Mutating a minibinder against a bacterial PBP domain-containing protein

A leucine on a strand of the target, a bacterial PBP domain-containing protein, lies against both a tyrosine and a phenylalanine of the starting minibinder. Around it are a proline-rich loop and several charged side chains.

Target: MTYRHSPLLHNFLCFTFYALFLASCSPATPTVAPDPIIVQYSAAAQPWLSGVYGCAGGIPVLADQRAAQYFDLSADLAIRLGEPVPLTAPAFEIGSEEILVVVHPHNPLANLGATQVRELFSGRIRNWSQVGGADASVQVWIYTSGEEIQQIFEAAVMQGLALTSLARLATSPDEMYQAIANDANAVGILPRRWKVGNVSDVYMAASVPVLAITPSEPQGALANLLACLQE

Starting binder, 87 residues: MSRRARGRRQESLDEYLALDAEILQDTESESGRYRWIVLRTRDGDEYLIFFERDEDDPDEYWVTAAYVRDGDEWRIFPIEDLDVLRR

All structures here are computer models, and each effect on binding is a prediction from scoring them, not a measurement. Every variant is made from the best design so far, the incumbent, and compared with it. Mutations are always in the binder.

Variant 1. T27->S changes a strand residue with no steady target contact. R33->E reverses the charge of a loop residue that pairs with target D72, rests on S74 and lies near the like-charged R66. The predicted effect is neutral, and the starting design stays. E33 pairs with target R66 and hydrogen-bonds to S74, but now sits near the acidic D64 and D72. In such mixed surroundings, either charge probably meets both attraction and repulsion.

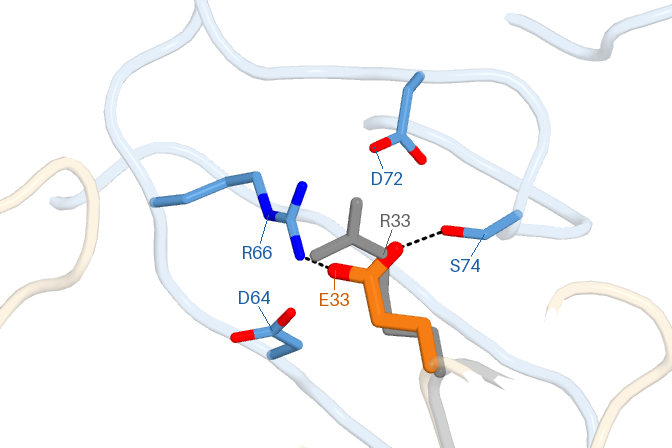
R33->E beside target D64, R66, D72 and S74, with the old side chain gray, the new one orange and target residues blue. In every panel, a dashed line is a polar contact in that particular model; the discussion ignores those that don't recur across predictions.

Variant 2. T27->H accompanies Y34->F, which removes the hydroxyl from a strand tyrosine that packs against target I38, L62, D64 and S74 and hydrogen-bonds to Q40 and D64. The modelled interface deteriorates sharply, and the variant is dropped. No reliable pose emerges. Phenylalanine cannot make those side-chain hydrogen bonds, a plausible cause, although H27 may contribute.

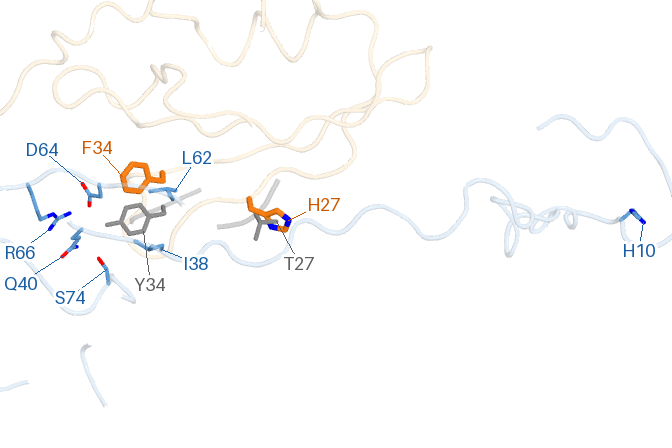
Y34->F and T27->H, with target residues including I38, Q40, L62 and D64.

Variant 3. R4->L alters a loop residue with no lasting target contact, while F50->Y adds a hydroxyl to a strand residue lying against target P36, P60 and L62. This pair underperforms in silico and is discarded. The model cannot place the binder with confidence. A polar group may be unwelcome on that nonpolar patch, but the two mutations cannot be separated.

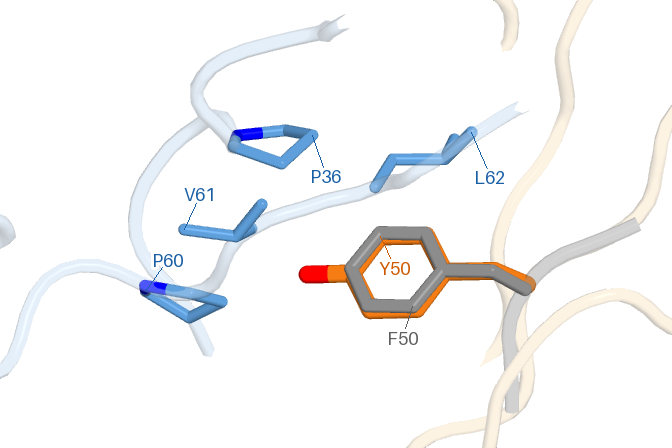
F50->Y with target P36, P60, V61 and L62.

Variant 4. L24->Y enlarges a strand residue touching target V32, and F50->I replaces the ring over target P36, P60 and L62 with a beta-branched side chain. The result is far inferior by the score and is not kept. Again the pose is uncertain. Tyrosine could crowd target V32, or isoleucine could fit the patch poorly.

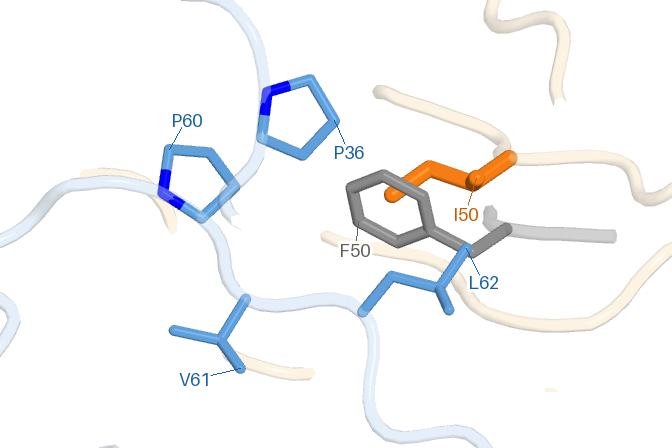
F50->I with target P36, P60, V61 and L62.

Variant 5. R6->S shortens a helix residue that grazes target Q65, and F50->Y again alters the contact with target P36, P60 and L62. The combination is predicted to weaken binding, so the incumbent stands. S6 brushes target Q46, while Y50 keeps the partners of phenylalanine. The contacts show no clear cause, but two setbacks sharing Y50 suggest that its hydroxyl is a liability.

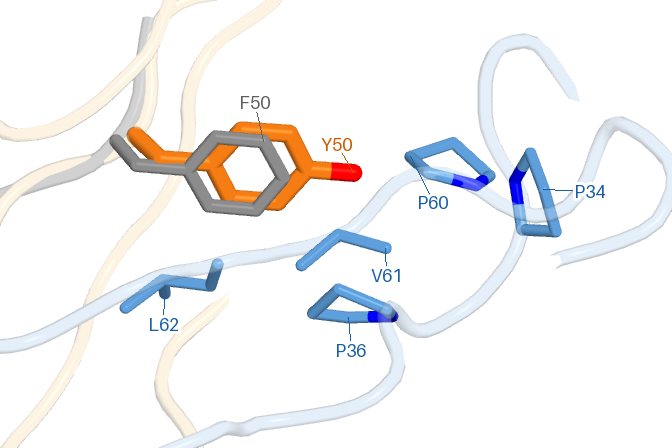
F50->Y with target P34, P36, P60, V61 and L62.

Variant 6. I23->K changes a strand residue without a steady target contact, and V38->G removes a strand side chain that rests on target V32. The predicted effect is negative, and neither mutation is retained. Neither new residue holds a contact, and binder Q25 loses its hydrogen bond to the backbone of target V32. Glycine probably costs both packing and strand stability, though K23 may share responsibility.

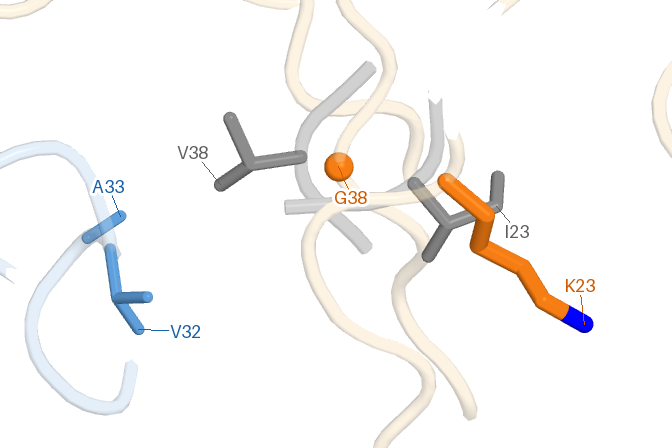
V38->G and I23->K, with target V32 and A33.

Variant 7. F50->L puts a smaller aliphatic residue on target P36, P60 and L62, while I76->L reshapes the strand residue against Y53 of a target helix. The modelled interface improves greatly, and this variant becomes the incumbent. L50 keeps target P36 and L62 but gives up P60, and L76 only skims target Y53. Added contact therefore does not explain the gain. Leucine may fit at binder position 50 with less strain than a ring, but neither mutation is tested alone.

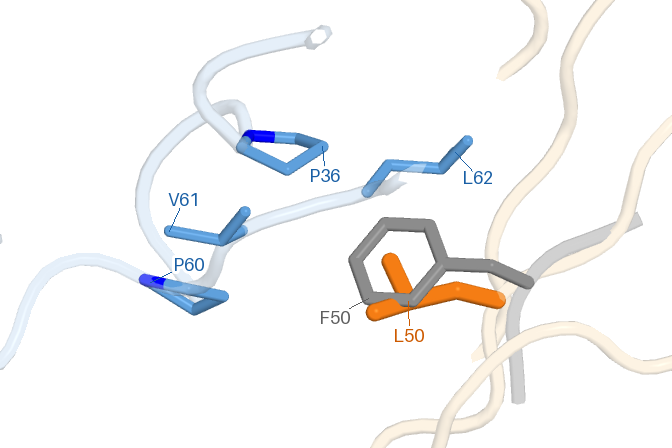
F50->L with target P36, P60, V61 and L62.

Variant 8. Q25->S shortens a strand residue that packs on target T31 and hydrogen-bonds to the backbone of V32 and A33. A65->W enlarges another that lightly touches target V61. The variant underperforms badly in silico and is set aside. S25 merely grazes target V32, and binder V38 and R69 lose their contacts with it. W65 packs on target A63 and bonds to its backbone. Serine is probably too short to hold the loop, and the bulky tryptophan may also disturb the fit.

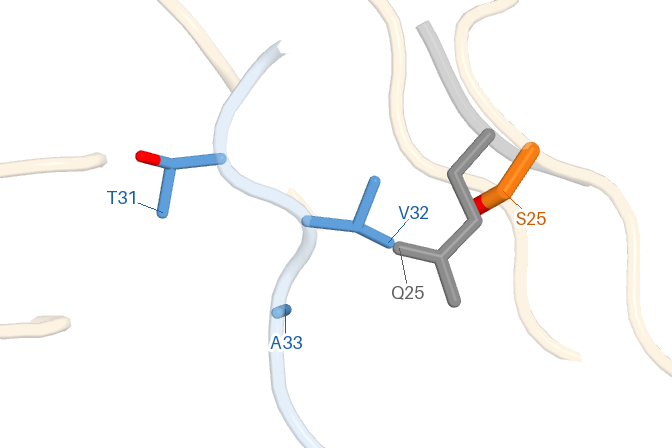
Q25->S with target T31, V32 and A33.

Variant 9. Q25->H offers a different polar group to the target's T31 to A33 loop, and R33->K keeps the positive charge that pairs with target D72 beside R66. The design is about level by the score, leaving the incumbent in place. The pose shifts: H25 bonds to the backbone of target T31 and packs on V32 and A33, while K33 retains the salt bridge. Binder W36 and V38 gain contacts with target P34 but lose D35 and V32, respectively. One grip on the loop seems to replace another of similar worth.

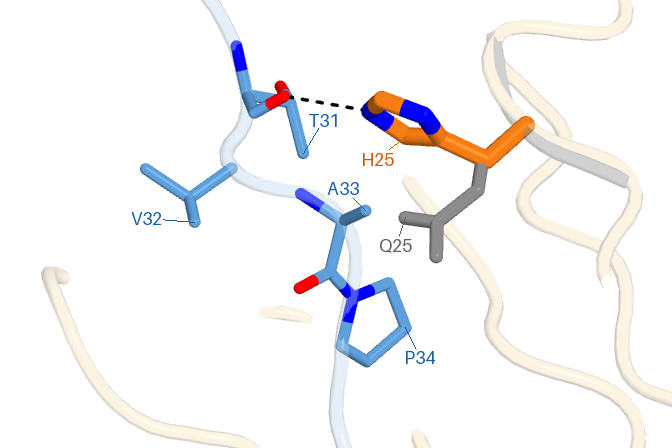
Q25->H with target T31, V32, A33 and P34, the old binder laid onto the new pose.

Variant 10. E52->I removes a negative charge from a strand residue pressed against the acidic target D64. A65->S adds a hydroxyl where alanine just reaches target V61. Together they are predicted to strengthen binding, and both join the incumbent. I52 packs on target D64 without repelling it, and S65 hydrogen-bonds to the backbone of target V61. Binder R33 switches its salt bridge from target D72 to D64, and binder L76 settles against target Y53. Relief of repulsion and the added hydrogen bond are both plausible contributors.

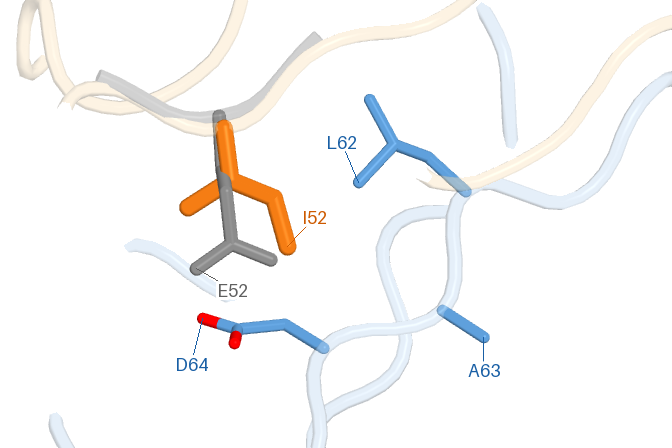
E52->I with target L62, A63 and D64.

Variant 11. L24->M changes a light contact with target V32, while R33->V removes the arginine that pairs with target D64 and lies against R66. The modelled interface is essentially unchanged in quality, so the incumbent remains. M24 packs on target V32, V33 only brushes target R66, and binder Y34 gains a hydrogen bond to that arginine. The salt bridge appears dispensable, perhaps because a repulsion disappears with it, though M24 could mask a loss.

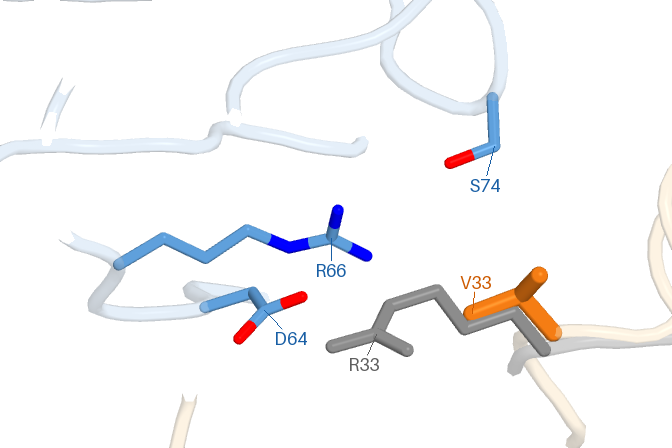
R33->V with target D64, R66 and S74.

Variant 12. E46->F replaces a strand residue at the fringe of target V32, and L50->V shortens the side chain on target P36 and L62. The predicted effect is strongly negative, and the pair is rejected. F46 finds no stable partner. V50 reaches only target L62, which binder T64 no longer packs against. Valine seems too short to span the patch, although an unpartnered phenylalanine may add to the cost.

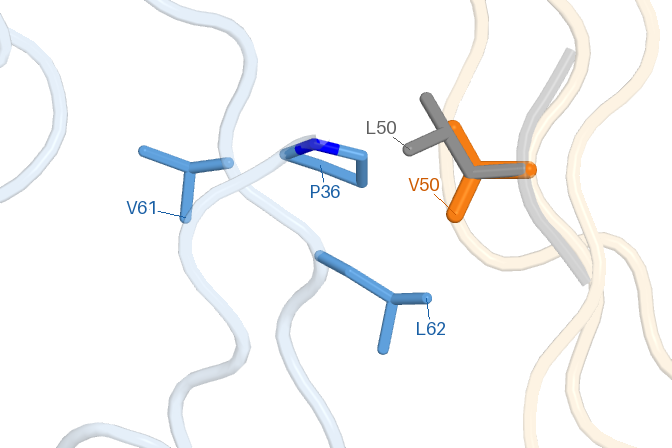
L50->V with target P36, V61 and L62.

Variant 13. R33->K alters the residue beside target D64 and R66, and L48->K puts a charge on a strand position that packs against target A33 and P60. This design is markedly inferior by the score and goes no further. The binder adopts a different pose, with K33 making no steady contact and K48 barely reaching target G58 and P60. Since K33 appears without apparent harm in variant 9, the likelier cause is the charge of K48 on a nonpolar surface.

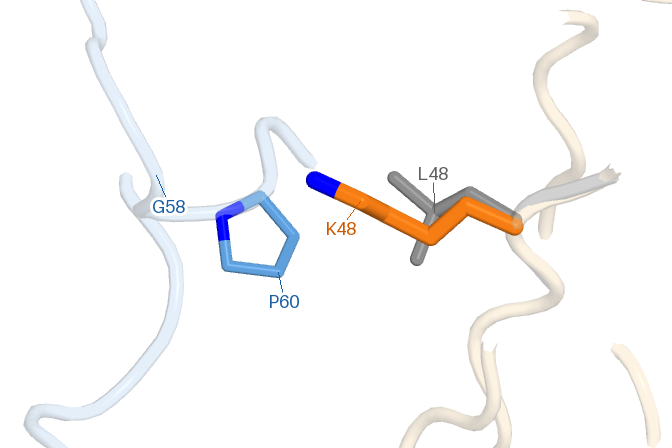
L48->K with target G58 and P60, the old binder laid onto the new pose.

Variant 14. Y34->D replaces the tyrosine that hydrogen-bonds to target Q40 and D64 and covers I38, L62 and S74. L50->A trims the contact with target P36 and L62. The mutations are predicted to weaken binding greatly and are not carried forward. D34 still touches target I38 and L62, but loses the hydrogen bonds and brings a like charge near D64. A50 loses target P36, and binder L48 loses target A33. Repulsion and thinner packing probably both matter.

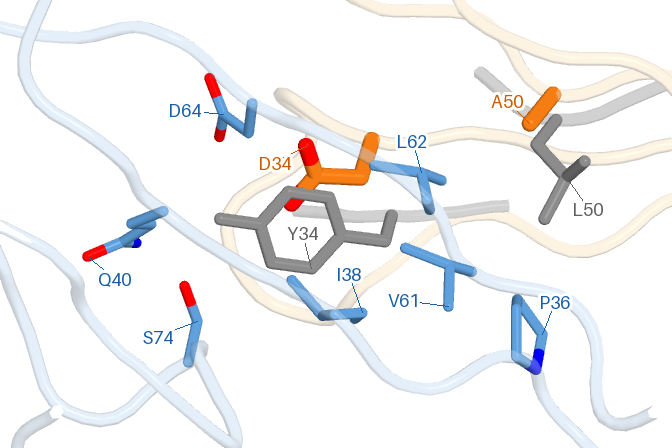
Y34->D and L50->A, with target residues including P36, I38, Q40, L62 and D64.

Variant 15. V38->R and I52->R place long, positive side chains at strand positions that pack on target V32 and D64, respectively. The modelled interface deteriorates severely, and the incumbent is kept. No trustworthy pose results. R52 might be expected to pair with target D64, but target R66 and binder R33 are nearby, and R38 would face a nonpolar valine. Either arginine could be responsible.

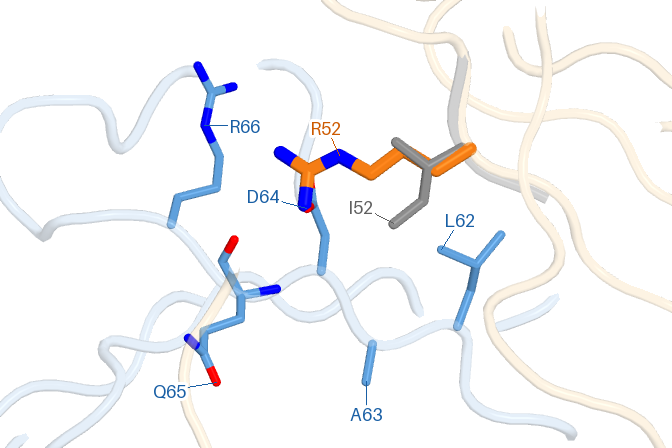
I52->R with target residues L62 to R66, the variant laid onto the earlier design's pose.

The best design is variant 10, carrying F50->L, E52->I, A65->S and I76->L. It far outperforms the start in silico, and its interface is predicted with confidence.

Final binder: MSRRARGRRQESLDEYLALDAEILQDTESESGRYRWIVLRTRDGDEYLILFIRDEDDPDEYWVTSAYVRDGDEWRLFPIEDLDVLRR

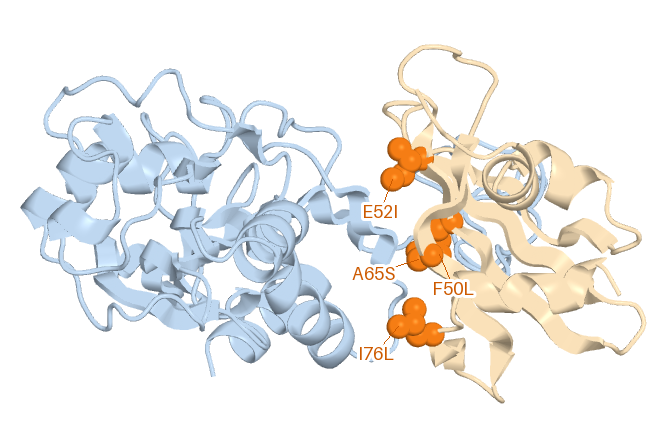
The final complex, with the target pale blue, the binder pale orange and side chains that differ from the start as orange spheres.

Because the mutations come in pairs, preferences at single positions are inferences. The predictions favor a nonpolar binder surface over target A33, P36, P60 and L62, with leucine at binder positions 48 and 50. Binder Y34 supplies both packing and hydrogen bonds to target Q40 and D64, next to an uncharged I52. Small, polar S65 joins binder T64 and Y67 in bonding to the target backbone at V61 and A63, while binder L76 covers target Y53.

For the target loop from T31 to P36, the predictions favor glutamine or histidine at binder position 25, supported by nonpolar V38 and W36. Binder position 33 tolerates either charge or none. They disfavor acids facing target D64, loss of the binder's Y34 hydroxyl, glycine or arginine at its position 38, lysine at 48, and tyrosine, beta-branched or very short side chains at 50.